The target was a YgjP-like metallopeptidase domain-containing protein from the Parcubacteria group. Its site was a largely helical surface, with hydrophobic patches among polar and charged side chains, and the binder was a 91-residue miniprotein.

Target sequence: MHLGRRNRKQYLRVRENARALIRARIEHFNAVYGFRVGKVFIKNHKSHWGSCSEKGNLNFNYKLVFLPAEIADYIIVHELCHLAEFNHSSRFWSLVERATPHHKTFRKQLRLIEQKR

Starting binder: MTQEEIIERLVAMAADPENYRFRDRALNLANRLAILGDEDSPEQQALLERLVEETDPEAKEELFDELFRRLEERYGDDPDYRAMAELYAGQ

Predicted starting complex, target first:
């Protein structure tokens, strides 16, 4: 059974622990990049692990923190790099590689996890 | 030490690169404590306080194992506890 909005009290508590972890990981990785990070929103969406808005706000699904740590970190770095490159250009992937040199492996593993859904 | 302080220390442990090995368990334990609330167990409290101060990885392993064993024994049938366990079982 997964946490949902019907277990609101549990969801809010778990979400705040996830927010604290994700903010700490953003700070850790952003030491490499020095980007201006807007607001960080933690949500419960079925279809997306994360996103980056044009205003520089980052969004993450709270379930991100239950993925294997290296995959969760890759997703965080991926969205962080969208602050500098909106498209998945070669420059974007060069930025991702600076913090996550094995990102191609993590992308494949993430696709396998998503197929089991 | 308060339970809220212990939870904050566990989340900090989960975020710490030097404790990457323990990230999932530290976050799991923090979330279980947050859901189950404060507990009148001096033995559990002592183990938690020792865990958040422990620097030896092998001692941390043993403390995590003992804490999860105690939680399972006490709360194994609790619906809120089971909901958290299922999130991690999907890994």

The structures were predictions, and every verdict on binding was computed from them, not measured. Each step mutated the best binder so far, called the parent. At the outset, binder helix 1 lay against target Asn17 and Ala20, helix 2 stretched from target Gln10 to Asp73, and helix 5 gathered around target Phe66.

The first step put glutamate in place of Asp80, which grazed target Gln10, and aspartate in place of Leu87, which packed against target Phe66. Benchmarked against the parent, the variant ranked far lower for predicted binding, and no reliable pose emerged. A short carboxylate is a poor partner for an aromatic ring, but either mutation could have been responsible.

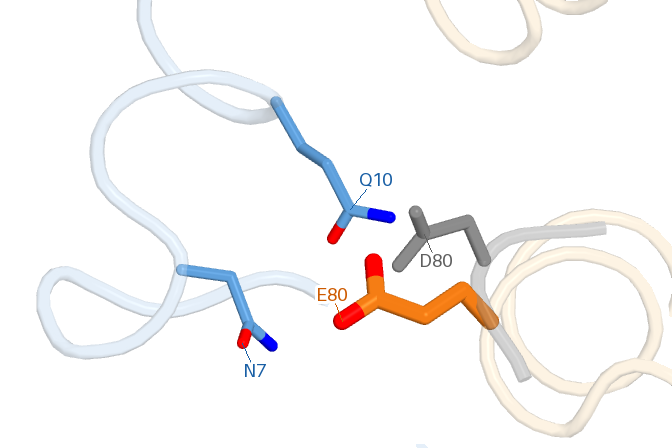
Glutamate in place of Asp80, overlaid on the parent's pose near target Asn7 and Gln10, with the old side chain gray, the new one orange and target residues blue. Each close-up shows one of several predicted models, with close polar atoms joined by dashes; a bond that most other predictions lack is treated as absent in the text.

The second step again put glutamate in place of Asp80, now with leucine in place of Ala15, whose backbone hydrogen-bonded to target Arg25. The pair appeared strongly detrimental to predicted binding, leaving the pose uncertain. Glu80 was common to both setbacks and thus suspect, although it was not tested alone.

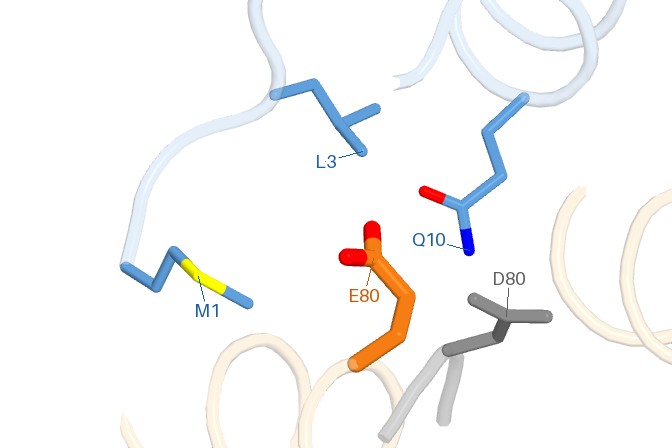
Glutamate in place of Asp80, overlaid on the parent's pose near target Met1, Leu3 and Gln10.

Next, glutamate in place of Leu87 altered the contact with target Phe66 on its own. Under this mutation, modelled binding was worse, and the binder could not be placed with confidence. In this parent, the loss of leucine's packing may have gone uncompensated as a charge was introduced.

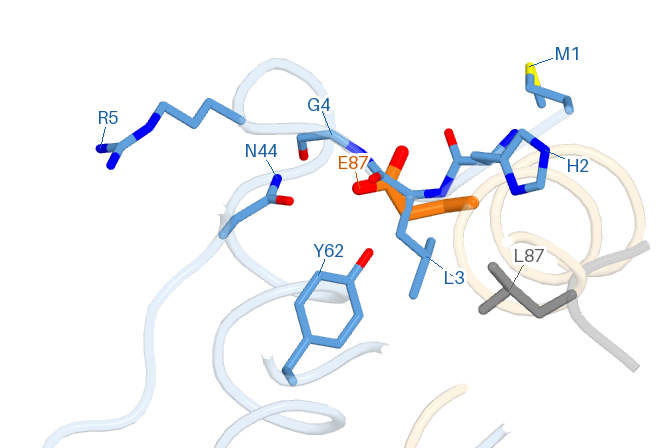
Glutamate in place of Leu87, overlaid on the parent's pose near target Met1, His2, Leu3 and Tyr62.

The fourth step put isoleucine in place of Asn31, which touched target Val14 and hydrogen-bonded to target Asn17, and methionine in place of Tyr88, a neighbor of target Phe66. The variant ranked far below the parent for predicted binding and had no dependable pose. A side-chain hydrogen bond and an aromatic contact had been sacrificed together, so their costs could not be separated.

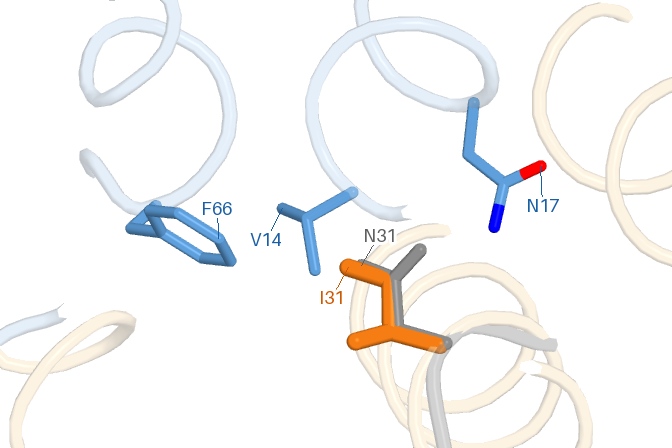
Isoleucine in place of Asn31, overlaid on the parent's pose near target Val14, Asn17 and Phe66.

The fifth step put methionine in place of both Ala14 and Arg23. The alanine just reached target Leu21. The arginine, though close to the like charge of target Arg25, formed a salt bridge with target Asp73 and both packed on Ala69 and hydrogen-bonded to its backbone. The combination appeared detrimental to computed binding, with no trustworthy pose. Crowding at position 14 or the loss of arginine's polar contacts could have been the cause.

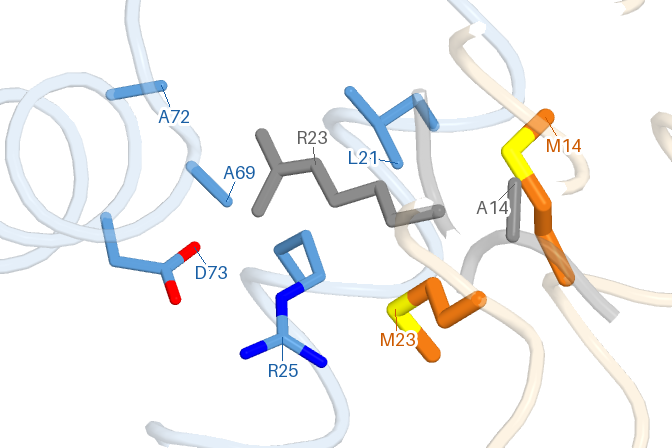
Methionine in place of Arg23 and Ala14, with target Leu21, Arg25, Ala69 and Asp73.

Phenylalanine was then tried in place of Leu27, which rested on target Val65. Predicted binding was essentially unaffected. The ring reached target Asn17, Ala18, Leu21, Val65 and Phe66, so there was apparently room for it, but broader contact alone did not earn it a place in the parent.

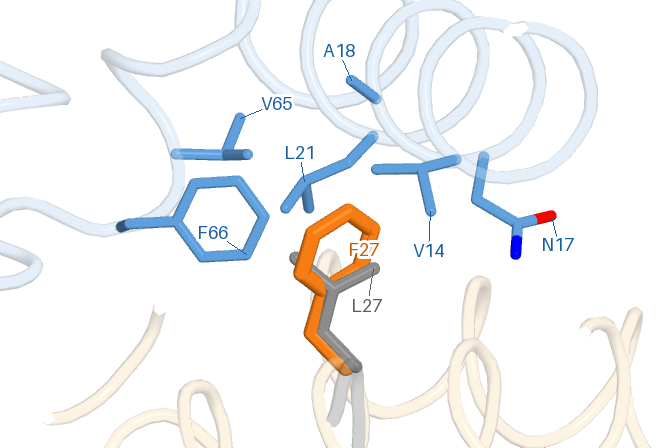
Phenylalanine in place of Leu27, with target Asn17, Ala18, Leu21, Val65 and Phe66.

The seventh step put alanine in place of Leu87, shortening the side chain that met target Phe66. The variant ranked about equally with the parent for predicted binding. Ala87 touched target Met1 instead, suggesting that leucine's packing was dispensable when a small, neutral residue replaced it.

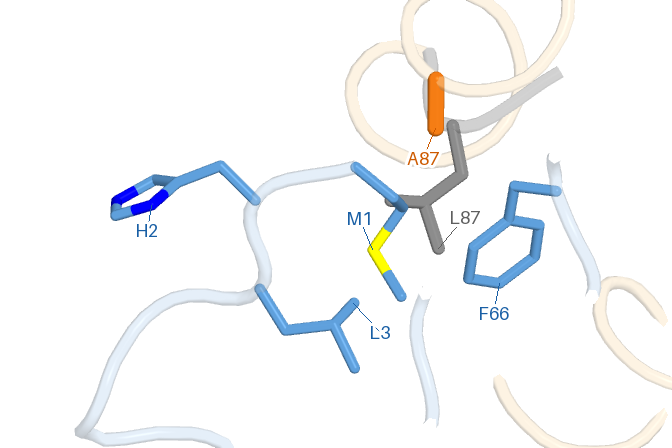
Alanine in place of Leu87, with target Met1, His2, Leu3 and Phe66.

Serine in place of Ala34, which lay against target Arg13, appeared inconsequential for modelled binding. Ser34 kept that packing and hydrogen-bonded to target Asn17 and, through backbone, to Arg13, while binder Ala83 and Leu87 met target Met1. The new bonds may merely have replaced bonds to water. The starting design remained the parent.

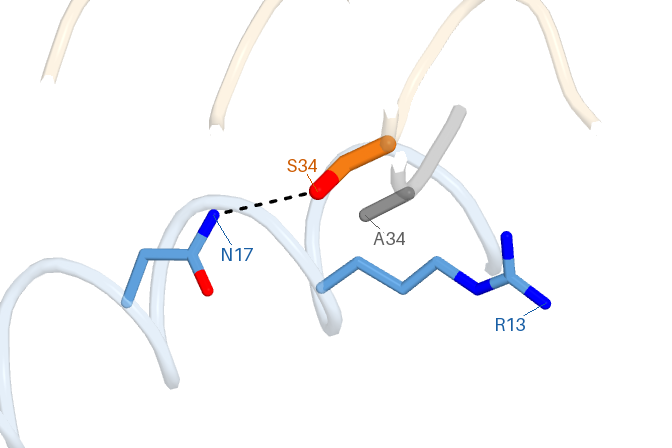
Serine in place of Ala34, with target Arg13 and Asn17.

The ninth step put asparagine in place of Asp24, which scarcely touched target Leu67, and valine in place of Ile35, which packed on target Gln10 and Val14. Under these mutations, predicted binding was better, and both were carried forward. Asn24 hydrogen-bonded to the backbone of target Leu67 and touched Ala69. Val35 gave up target Val14 but stayed on Gln10, adding a backbone hydrogen bond, while binder Ala15 lost its bond to target Arg25. An amide can donate to a backbone carbonyl where a carboxylate cannot, which may have helped, but neither mutation was isolated.

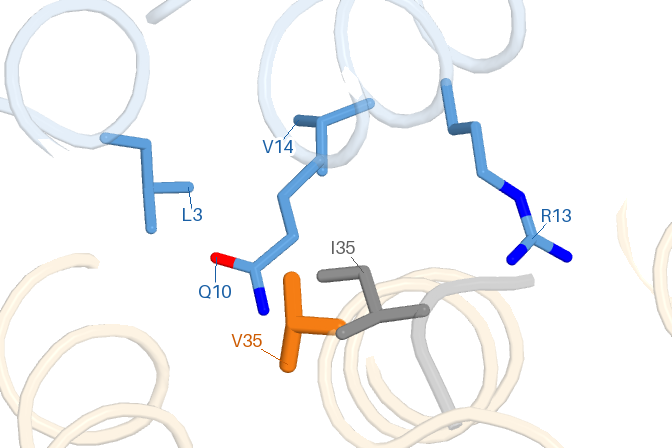
Valine in place of Ile35, with target Gln10, Arg13 and Val14.

In the new parent, phenylalanine was put in place of Ala14, at the fringe of target Leu21. The variant ranked far lower for computed binding, without a credible pose. Together with the earlier methionine variant, this suggested that position 14 had little room for bulk.

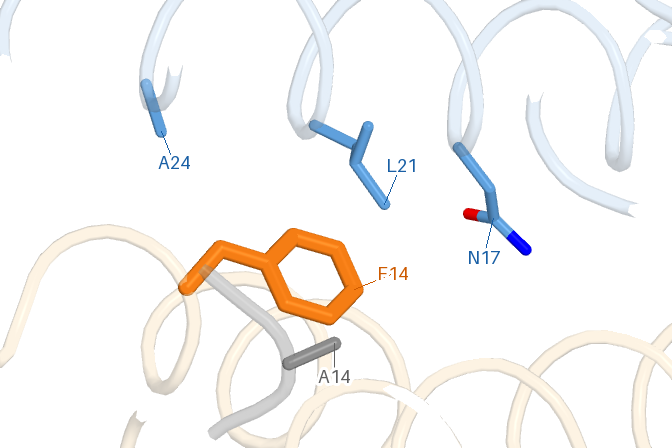
Phenylalanine in place of Ala14, with target Asn17, Leu21 and Ala24.

The eleventh step put methionine in place of Leu27, which now touched target Asn17 as well as Val65. The mutation appeared beneficial to predicted binding and entered the parent. Met27 kept both contacts and added target Leu21, while binder Arg23 packed against target Arg25 and regained its bond to the Ala69 backbone. Phenylalanine had also reached Leu21, in an earlier parent, so methionine's advantage may have been a flexible chain that settled more comfortably into this hydrophobic patch.

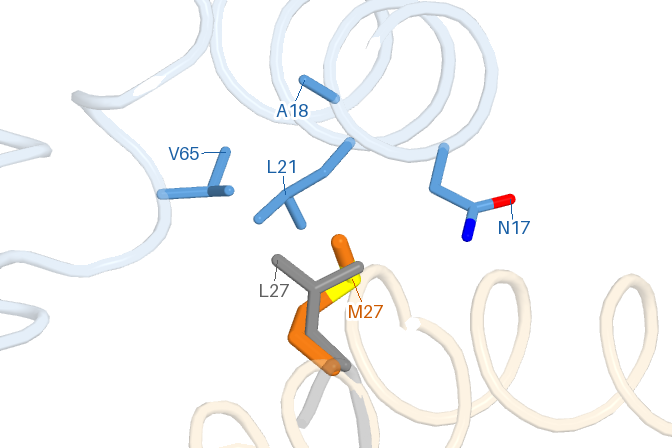
Methionine in place of Leu27, with target Asn17, Ala18, Leu21 and Val65.

Arginine was next tried in place of Tyr20, which packed on target Ala69 and hydrogen-bonded to Asp73. Modelled binding was about the same, and tyrosine stayed. Arg20 formed a salt bridge with target Asp73 but gave up Ala69 and approached the positive Arg25. Binder Val11 gained target Leu21, and binder Arg23 lost its bond to target Ala69. Gains and losses plausibly cancelled.

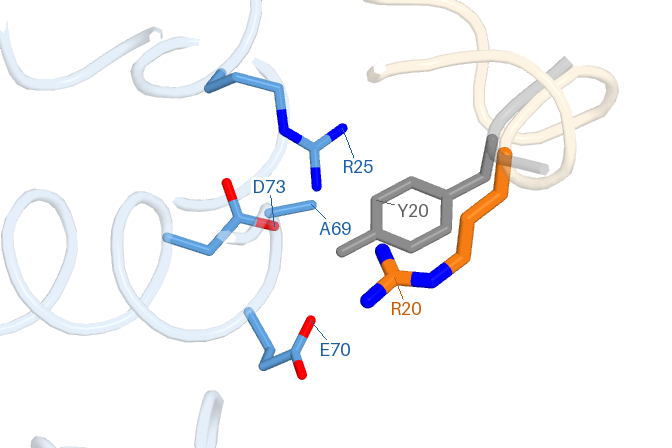
Arginine in place of Tyr20, with target Arg25, Ala69, Glu70 and Asp73.

The thirteenth step returned to glutamate in place of Leu87, which still packed against target Phe66. Benchmarked against the current parent, the variant ranked higher for predicted binding and was adopted. Glu87 kept Phe66, formed salt bridges with target Lys63 and Arg117, and both touched target Met1 and hydrogen-bonded to its backbone. Binder Asp80 also packed on target Gln10, and binder Met84 on target Met1 and Val14. The same mutation had fared worse in the starting design. Perhaps Asn24, Met27 and Val35 had seated the binder so that the carboxylate could find its positive partners.

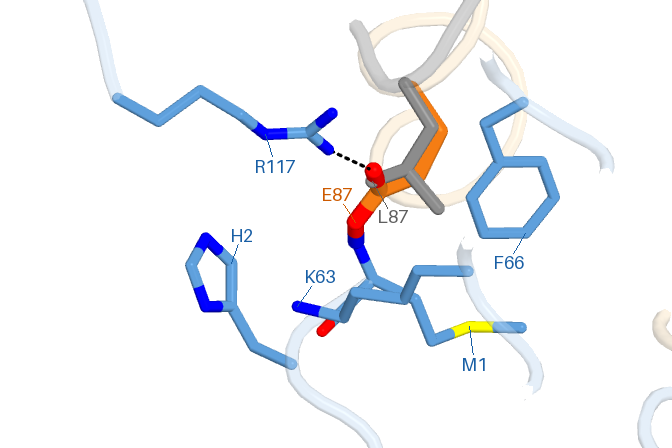
Glutamate in place of Leu87, with target Met1, Lys63, Phe66 and Arg117.

Alanine in place of Asp80 then removed a side chain that packed on and hydrogen-bonded to target Gln10. The mutation appeared inconsequential for predicted binding and was not kept. Ala80 only brushed Gln10, implying that the hydrogen bond contributed little.

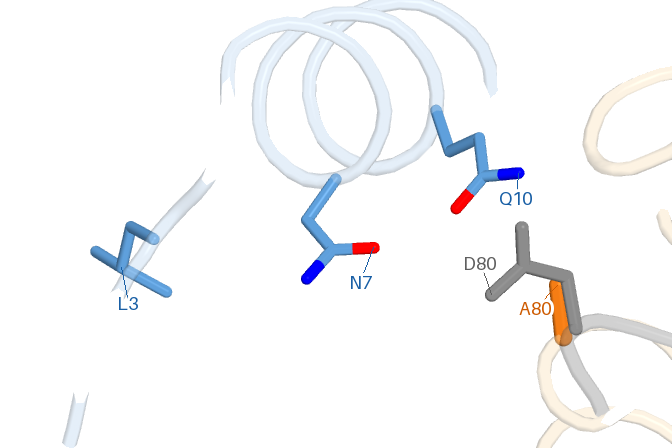
Alanine in place of Asp80, with target Leu3, Asn7 and Gln10.

The fifteenth step combined arginine in place of Tyr20 with glutamine in place of Arg23. Both original residues touched target Ala69 and bonded to Asp73, and Arg23 also lay against target Arg25. Under this pair, computed binding was worse. Arg20 again bridged to target Asp73 near the like charge of Arg25, Gln23 packed on target Leu21 and Ala69, and binder Asn24 gained a bond to the Ala69 backbone. Since Arg20 alone had been tolerated in an earlier parent, the cost probably involved Gln23 or the combination.

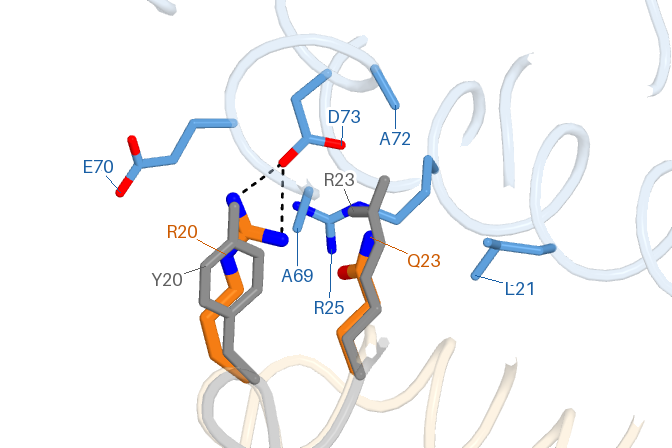
Glutamine in place of Arg23 and arginine in place of Tyr20, with target Leu21, Arg25, Ala69 and Asp73.

Glutamine in place of Arg23, the salt-bridge partner of target Asp73, was then paired with glycine in place of Ala15, which skimmed target Leu21, Ala24 and Arg25. The variant ranked about level with the parent for predicted binding and was not adopted. Gly15 remained peripheral, and Gln23 again met target Leu21 and Ala69. Binder Tyr20 gained contacts with target Glu70 and binder Pro17 with target His28, while binder Met84 and Glu87 lost target Met1. Arg23 thus seemed replaceable when Tyr20 remained, although glycine's part was unresolved.

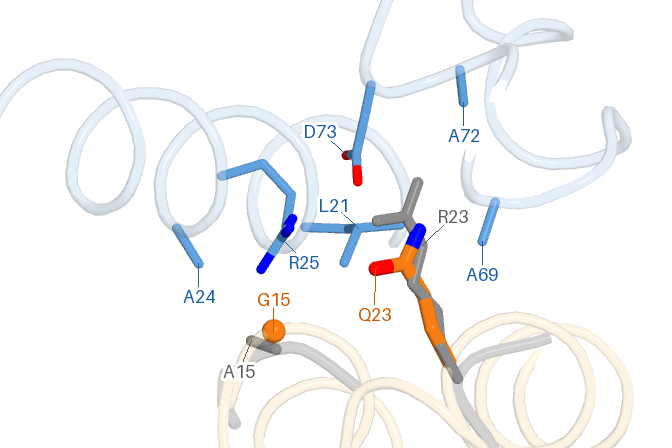
Glutamine in place of Arg23 and glycine in place of Ala15, with target Leu21, Ala24, Arg25, Ala69 and Asp73.

The best design overall came from the thirteenth step and carried Asn24, Met27, Val35 and Glu87. Its predicted binding was far better than that of the starting design, and its interface was modelled with confidence.

Final binder: MTQEEIIERLVAMAADPENYRFRNRAMNLANRLAVLGDEDSPEQQALLERLVEETDPEAKEELFDELFRRLEERYGDDPDYRAMAEEYAGQ

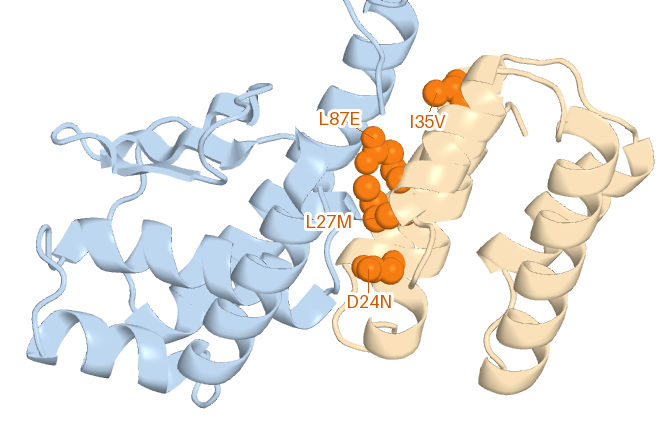
The final complex, with the target pale blue, the binder pale orange and the side chains that differ from the start as orange spheres.

The predictions favored a flexible hydrophobic side chain at binder position 27, against target Leu21 and Val65, with binder Met84 and Tyr88 covering target Phe66. Around this core they favored, as a pair, an amide at position 24 for the backbone of target Leu67 and valine at position 35 beside target Gln10. With those in place, glutamate at position 87 was preferred for reaching target Lys63 and Arg117. Binder Tyr20 and Arg23 served target Ala69 and Asp73, and binder Asn31 supplied a hydrogen bond to target Asn17, whereas positions 34 and 80 tolerated serine and alanine, respectively.

The predictions argued against bulk at position 14, against replacing Tyr20 and Arg23 together or Asn31 and Tyr88 together, and, less certainly, against glutamate at position 80. They favored an acid at position 87 only where the modelled pose gave it positive partners on the target.